# Tuning an antibody against a DUF1573 domain

The starting design was an antibody Fv, modelled against a DUF1573 domain-containing protein from Candidatus Roizmanbacteria. Its light chain lay across the target's loops, while its heavy chain reached the neighboring strands.

Target sequence: MIKKDQSEDRSANFKIKNVGQKSLQLSNINSSCNCTFGQVVIDGKESEVFGMHNVSDFAGEVLPGKEVIIKVTYRPSIMPVYGVVEREVYVNTNDPENPKLVFKVKATVN

Starting design: VH: QVQLQESGPGLVKPSETLSLTCTVSGGSFSKVTFSWVRQPPGKGLEWIGYINTRGLDIYNPSLKSRLTISVDMSKSQFSLTLSSATAADTAVYYCARNGGSEGDIYFAYWGQGTLVTVSS VL: DIVMTQSPLSLPVTPGEPASISCRSSQSLLFDDGNNYLAWYLQKPGQSPQLLIYLASNRASGVPDRFSGSGSGTDFTLKISRVEAEDVGVYYCMQDFEFPLTFGQGTRLEIK

The two are predicted to dock like this:
């Protein structure tokens, strides 16, 4: 099954580990805002960026016992809003207990 | 030619579930997005939520706790349920589809709309 | 949430004359790809909304060229170069830069 954590920062890495016996499929990487992007990192290699208007049809696979990184990036230069900002990246999975993962980035912009 | 048609009960009792279906005909059902939009009588438009054909759903936070949107690819339909209905949910409900380019969200195709009244 | 503010809220026009509707967003809608994520819709009396403009300035299929959209960042304008009777209705702007998608309050265009 999947465990994730949330952080407050401009960019954050979230680990997804497949602790089950079946392949974990990732899809529909998307974001809450044009200012926020998601990427899959496999073996240190970053995928293209996905977001609100570029939803992945990527069919990422995490084999049993393996893990991948979801990198979430908030780029305040696109929409400069001062103060505490929270942005989200979404990822769907074939795990019936975790069909939709939400990764939150919380940043303080000065 | 893409066409959308809303269907469902026009009258819902308070505290019950509002349930609507949008039937889509014509055009591709691939790489498109669908939305529900509502309009209380005499008022403006409110976006309810969005779903793509692969099941990515995103809801208006004001409704999220009561809201489910789903898609049935075999029937070319997508649906809306809104639990614990109140009089504030009385509105014309529209279903809509994007323009068909990957990543587009704006609503190029609209159904005719259906009035749902929440009243005892 | 991005707040969309339209002006005027009511716009009486003489047929054949130009009309202009303003839409202001509480945050910039300009993305790194050079596009402004703003759409315009017309809701004619008794009808569902119909798309007029997407990405601030692109006319949707079938929309007459008397309709044009312009603006960037936070300030956007819909212009009708020569109003016709069939143009009556309520005009809404909408942003699709972030969720939730939000509409302006509407501008009612009437023939006087």
């Amino acid at each position: 099954m999947i465990k994730k954590d949330q952080s407050e920062d401009r960019s954050a890495n979230f680990k997804i580990k497949n602790v089950g016996q079946k392949s974990l499929q990732l899809s529909n990487i998307n974001s809450s805002c044009n200012c926020t992007f998601g990427q899959v990192v496999i073996d240190g290699k970053e995928s293209e960026v996905f977001g609100m208007h570029n939803v992945s049809d990527f069919a990422g696979e995490v084999l049993p016992g393996k893990e991948v990184i979801i990198k979430v990036t908030y780029r305040p230069s696109i929409m400069p809003v001062y103060g505490v900002v929270e942005r989200e990246v979404y990822v769907n999975t074939n795990d019936p207990e975790n069909p939709k993962l939400v990764f939150k980035v919380k940043a303080t912009v000065n | 030619q893409v066409q959308l048609q809303e269907s469902g009960p026009g009258l819902v009792k308070p505290s019950e579930t509002l349930s609507l279906t949008c039937t889509v005909s014509g055009g591709s059902f691939s790489k498109v997005t669908f939305s529900w939009v509502r309009q209380p009588p005499g008022k403006g438009l409110e976006w309810i939520g969005y779903i793509n054909t692969r099941g990515l759903d995103i809801y208006n936070p004001s409704l999220k706790s009561r809201l489910t949107i789903s898609v049935d690819m075999s029937k070319s339909q997508f649906s809306l349920t809104l639990s614990s209905a109140t009089a504030a949910d009385t509105a014309v409900y529209y279903c809509a589809r994007n323009g068909g380019s990957e990543g587009d969200i704006y609503f190029a195709y609209w159904g005719q709309g259906t009035l749902v009244t929440v009243s005892s | 949430d991005i707040v969309m503010t339209q002006s005027p809220l009511s716009l009486p026009v003489t047929p054949g004359e130009p009309a202009s509707i303003s839409c202001r967003s509480s945050q910039s809608l300009l993305f790194d790809d050079g596009n402004n994520y703003l759409a315009w819709y017309l809701q004619k009396p008794g009808q569902s909304p119909q798309l007029l403009i997407y990405l601030a300035s692109n006319r949707a299929s079938g929309v007459p060229d008397r309709f044009s959209g312009s603006g960037s960042g936070t300030d956007f304008t819909l212009k009708i170069s020569r109003v016709e009777a069939e143009d009556v209705g309520v005009y809404y702007c909408m942003q699709d830069f972030e969720f939730p998608l939000t509409f302006g309050q509407g501008t009612r265009l009437e023939i006087k």

All structures and binding outcomes here were predicted by computer, and none was measured. Numbering runs sequentially along each chain, without an antibody numbering scheme.

Light-chain CDR-L3 made backbone hydrogen bonds with target Ser32 and Asn34, and CDR-L1 rested against target Phe37 and Ile78. Both chains converged on target His53. Heavy-chain CDR-H2 covered target Asn28, Asn30 and Tyr90. Each mutant was compared with the reference, meaning the best design so far, which was initially this one.

## The charged contacts

The first mutant combined light-chain S28E and D32W, and its predicted binding was weaker. Ser28 had grazed target Met79, whereas Glu28 found no steady partner. Trp32 still packed against target Ile78 and lay against Arg75, but could not form Asp32's salt bridge to that arginine. The lost charge pair may have mattered, although neither substitution was tested alone.

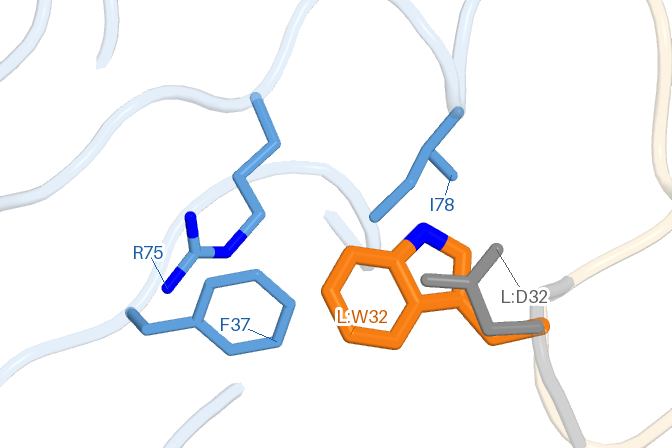
Light-chain D32W beside target Phe37, Arg75 and Ile78, with the old side chain in gray, the new one in orange and target residues in blue. In every panel, a dashed line is a polar contact in that particular model; only those that persist from model to model count as bonds in the text.

Heavy-chain D57G with light-chain D96L was predicted to impair binding. Gly57 kept a backbone hydrogen bond to target Lys100 but lost the salt bridge. Leu96 likewise kept its backbone bond to target His53 but stopped packing against it. Heavy-chain Ile105 also left target Met52, and new contacts with target Asn30 and Asn92 apparently did not compensate.

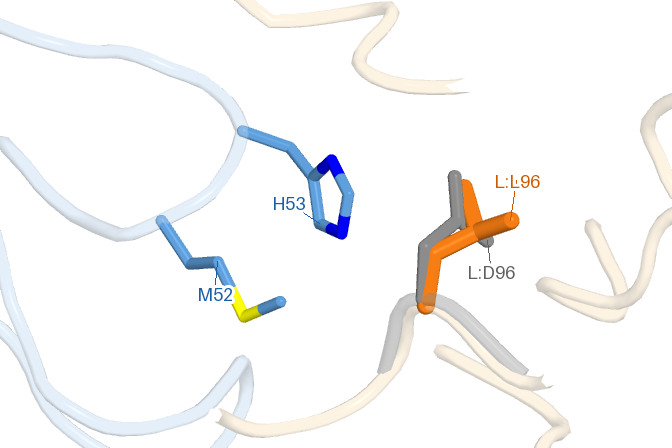
Light-chain D96L with target Met52 and His53.

Pairing heavy-chain G55A and D57E was computed to be unfavorable. Ala55 lost glycine's faint contact with target Asn28 and Asn92. Glu57 preserved the charge and the backbone bond to target Lys100, yet the longer side chain made no salt bridge. Nearby, heavy-chain Arg54 lost hydrogen bonds to target Asn28 and Ser56, suggesting that the pair had unsettled CDR-H2.

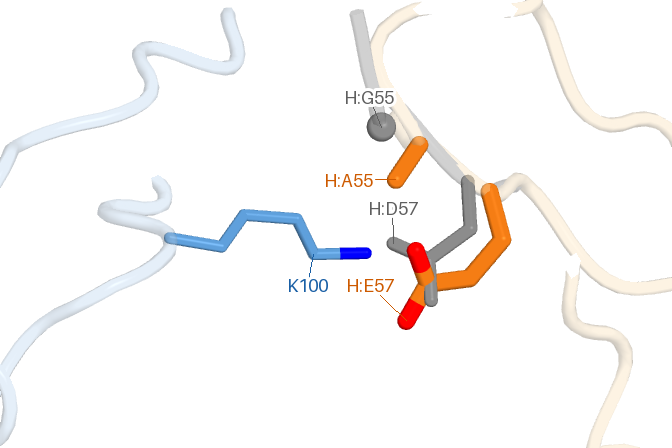
Heavy-chain D57E and G55A with target Lys100.

## The aromatic side chains

Heavy-chain Y50F underperformed in silico. Tyr50 had only brushed target Asn30 and Val55, and without its hydroxyl the ring made no lasting contact. Heavy-chain Arg54 also lost its backbone bond to target Asn28, so the hydroxyl may have helped position the loop.

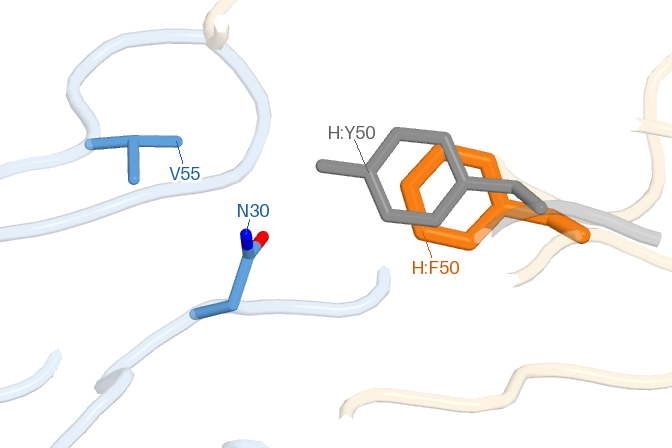
Heavy-chain Y50F near target Asn30 and Val55.

Adding a hydroxyl through light-chain F31Y was expected to hurt binding. Both rings packed against target Asn34, Phe37 and Ile78, so the local contacts offered no explanation. The cost may have arisen elsewhere, as heavy-chain Arg54 stopped packing against target Asp57, and light-chain Asp96 against target His53.

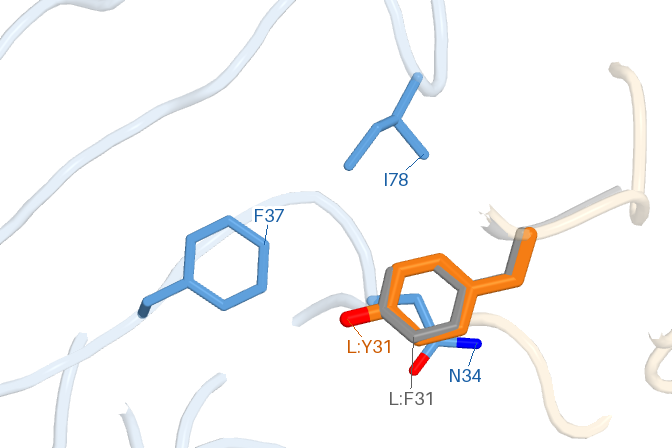
Light-chain F31Y with target Asn34, Phe37 and Ile78.

With light-chain Y37H, predicted binding was far weaker. Tyr37 had leaned on target His53, but the mutant could not be placed on the target with confidence. That left no reliable contacts from which to read a cause.

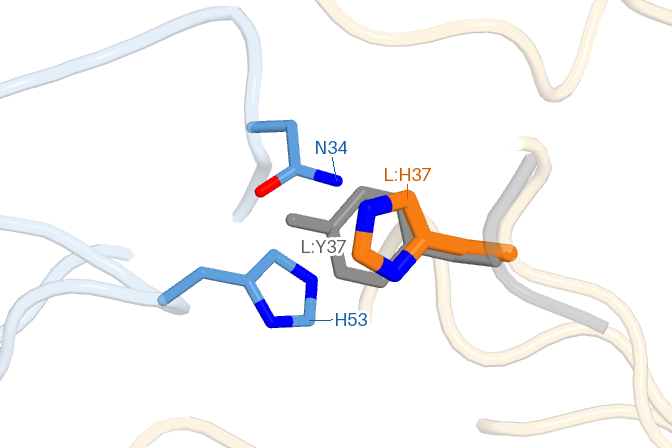
Light-chain Y37H with target Asn34 and His53.

Heavy-chain G55N together with light-chain F97L was predicted to impair binding severely, again leaving no trustworthy pose. Gly55 had been marginal, whereas Phe97 had packed against target Cys33, Asn34, Ile78 and Met79 and bonded backbone to backbone with Asn34. A smaller leucine might fill that space poorly, but the pairing left the cause open.

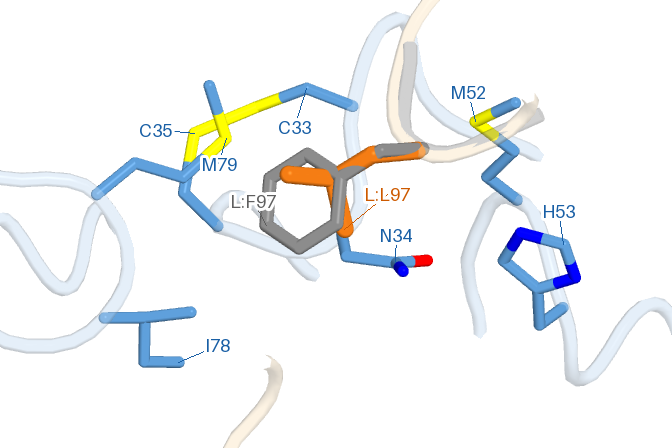
Light-chain F97L among target Cys33, Asn34, Cys35, Met52, His53, Ile78 and Met79.

## The strand face and the light-chain edge

Heavy-chain L56F plus light-chain E98M outperformed the reference in silico. Like leucine, Phe56 packed against target Asn28 and Asn30, but it traded Val55 for Tyr90, a plausible partner for a flat ring. Met98 stayed against target Cys33 while giving up glutamate's salt bridge to target Arg87, and heavy-chain Asn52 lost its hydrogen bond to target Asn28. Nonpolar packing may have outweighed those losses, though the credit could not be divided. Both substitutions were carried forward.

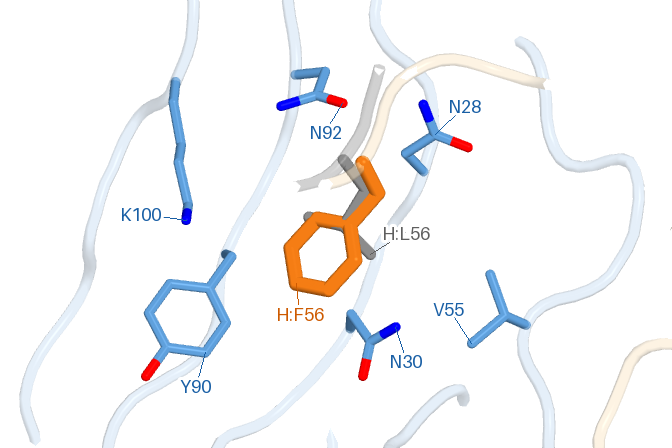
Heavy-chain L56F with target Asn28, Asn30, Val55, Tyr90, Asn92 and Lys100.

Light-chain S28Y left predicted binding about the same and was not kept. Serine had skimmed target Ile78 and Met79, and the much larger tyrosine added only a glancing touch on Pro80.

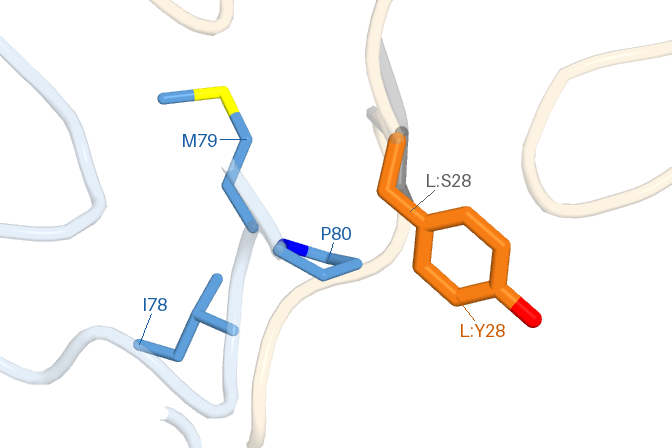
Light-chain S28Y near target Ile78, Met79 and Pro80.

## Around the target's His53 loop

The charge reversal heavy-chain E102K was predicted to improve binding. Glu102 had grazed target Val55, and Lys102 grazed both Asn54 and Val55. In the starting design the glutamate had sat near the negatively charged target Asp57, so relief of repulsion was a plausible explanation. Heavy-chain Asn52 also regained its bond to target Asn28, and heavy-chain Arg54 bonded to the backbone of target Asp57. This mutant became the reference.

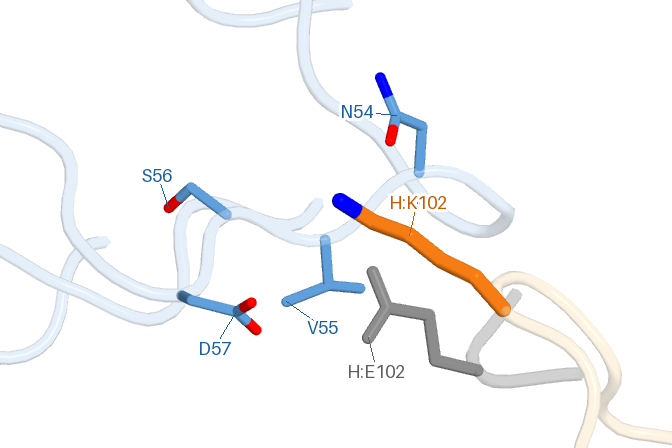
Heavy-chain E102K beside target Asn54, Val55, Ser56 and Asp57.

Predicted binding was stronger with light-chain Y37N, which was also retained. Asn37 kept tyrosine's packing against target His53 and added a hydrogen bond to target Asn34. Given the histidine result, the amide's particular reach and geometry probably mattered more than simply being smaller or polar. On the heavy chain, Arg54 exchanged its bond to the target Asp57 backbone for a salt bridge with that residue. Phe56 reached target Lys100, while heavy-chain Asp57 lost its salt bridge there.

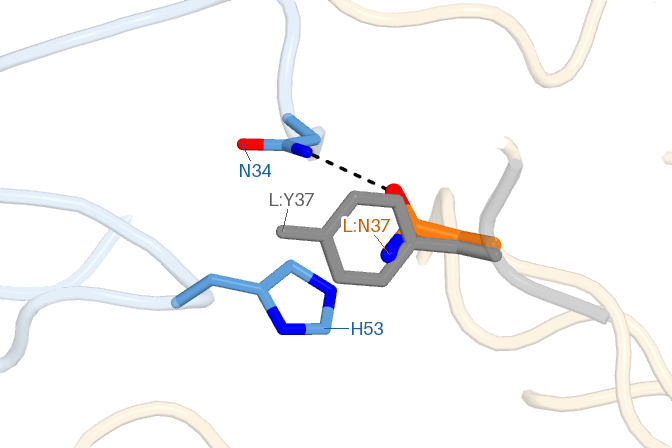
Light-chain Y37N with target Asn34 and His53.

Heavy-chain N98S combined with light-chain D96E was computed to be roughly neutral, and the reference stood. Neither asparagine nor serine at heavy-chain position 98 engaged the target steadily. Glu96 reproduced aspartate's backbone bond and packing with target His53.

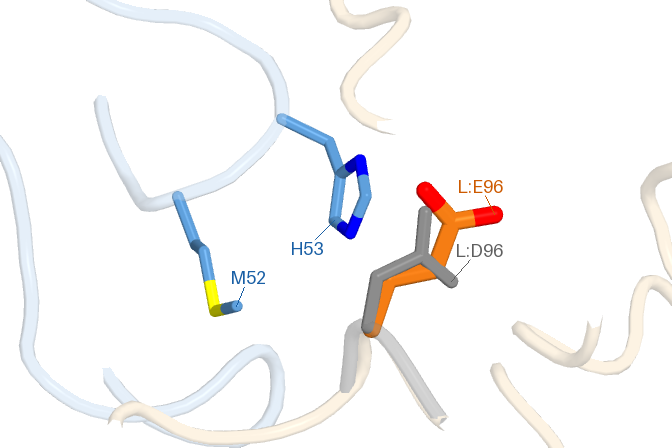
Light-chain D96E with target Met52 and His53.

Heavy-chain K31L made little difference to predicted binding and was set aside. Lys31 had formed a salt bridge with target Asp57, which leucine merely brushed. The bridge may have been dispensable because heavy-chain Arg54 paired with the same aspartate.

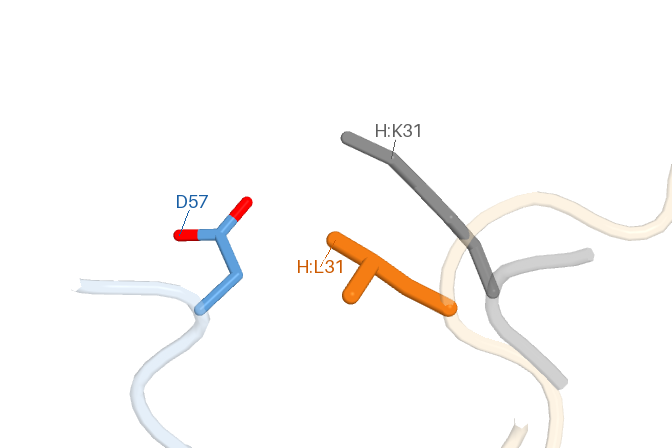
Heavy-chain K31L near target Asp57.

## The light-chain loops and the CDR-H2 turn

Light-chain F31D performed on a par with the reference in silico and was not adopted. Aspartate replaced the ring's packing against target Asn34, Phe37 and Ile78 with a hydrogen bond to Asn34. Light-chain Asn37 also loosened from target His53, and light-chain Phe97 from target Cys33 and Ile78. The new bond may have offset these losses, but the contacts did not explain why aspartate was tolerated when tyrosine, in an earlier reference, was not.

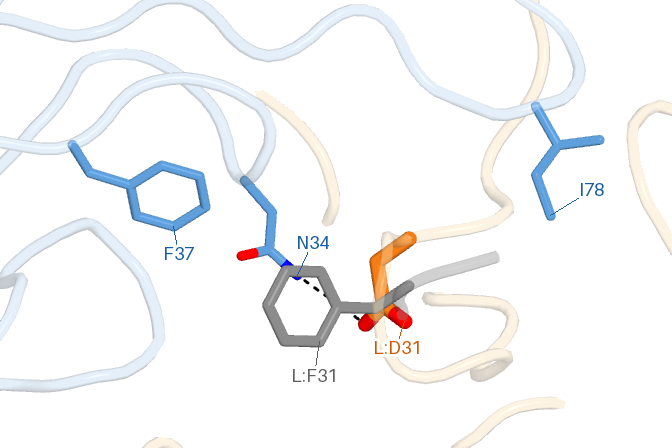
Light-chain F31D with target Asn34, Phe37 and Ile78.

On its own, light-chain D96E was expected neither to help nor to hurt, so Asp96 stayed. The backbone bond and packing with target His53 again survived, suggesting room for either acidic side chain.

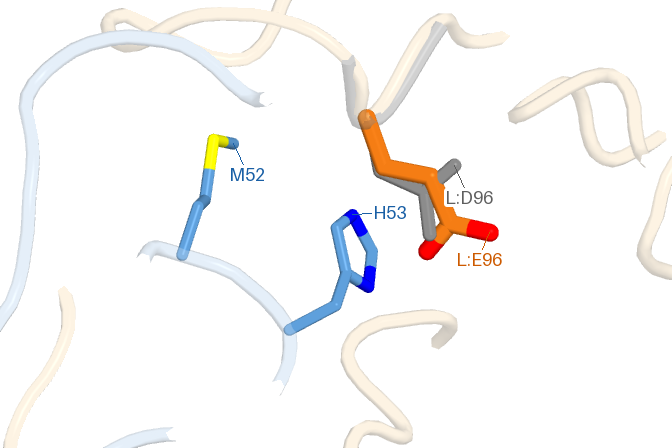
Light-chain D96E alongside target Met52 and His53.

Predicted binding held about level with heavy-chain G55D, which was not kept. Aspartate, like glycine, only skirted target Asn28 and Asn92. Glycine therefore seemed inessential here, hinting that the earlier G55A and G55N mutants may have suffered from their partner substitutions.

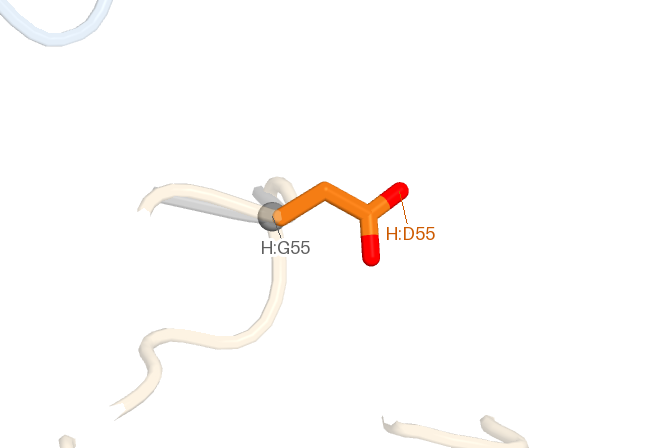
Heavy-chain G55D, with no target residue close enough to be drawn.

Light-chain L30I left predicted binding essentially unchanged, and the reference remained. These similarly sized, nonpolar side chains both made only passing contact with target Ile78.

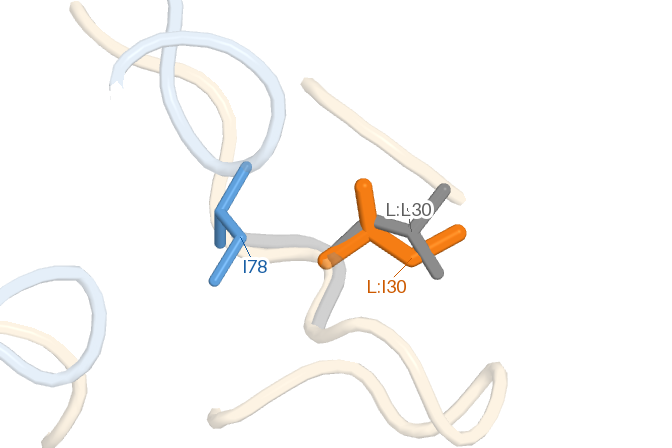
Light-chain L30I near target Ile78.

## What the target wants

The best design carried heavy-chain L56F and E102K with light-chain Y37N and E98M. Its predicted binding was far stronger than the starting design's, and its interface was modelled with confidence.

Final design: VH: QVQLQESGPGLVKPSETLSLTCTVSGGSFSKVTFSWVRQPPGKGLEWIGYINTRGFDIYNPSLKSRLTISVDMSKSQFSLTLSSATAADTAVYYCARNGGSKGDIYFAYWGQGTLVTVSS VL: DIVMTQSPLSLPVTPGEPASISCRSSQSLLFDDGNNNLAWYLQKPGQSPQLLIYLASNRASGVPDRFSGSGSGTDFTLKISRVEAEDVGVYYCMQDFMFPLTFGQGTRLEIK

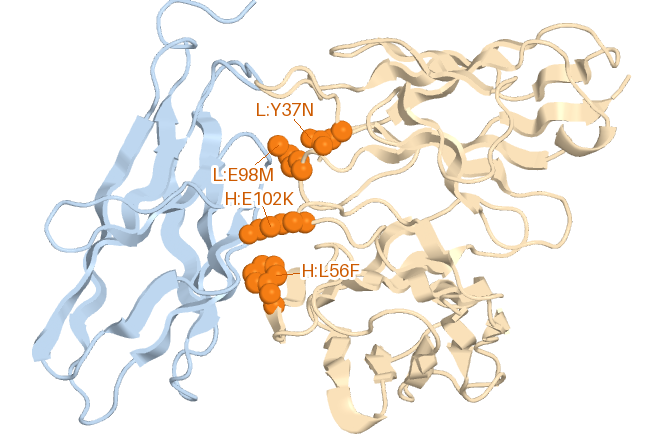
The whole final complex, with the target in pale blue, the binder in pale orange and side chains that differ from the start as orange spheres.

On the light chain, the predictions favored an asparagine at position 37, bridging target Asn34 and His53. Aromatic Phe97 and Phe99 anchored CDR-L3 through packing and backbone bonds along target Ser32 to Asn34, although neither was probed alone. An acidic residue at position 96 suited target His53, and Asp32 paired with target Arg75.

On the heavy chain, they favored lysine over glutamate at position 102, near target Asp57, and in the final model that lysine hydrogen-bonded to target Asn54. Arg54 linked target Asn28 and Asp57, while Gly103 and Ile105 held target His53. Aromatic Phe56 against target Tyr90 was favored as a pair with nonpolar light-chain Met98, which ended up against target Cys33 and Met79.

The substitutions to avoid, by these predictions, were light-chain Y37H above all, then light-chain F31Y and heavy-chain Y50F. Replacing light-chain Phe97, light-chain Asp32 or heavy-chain Asp57 looked risky, but only on evidence from paired substitutions. Light-chain positions 28 and 30 and heavy-chain positions 31 and 55 offered little gain. Salt bridges alone were a poor guide, since those to target Arg87 and Lys100 disappeared as predicted binding improved.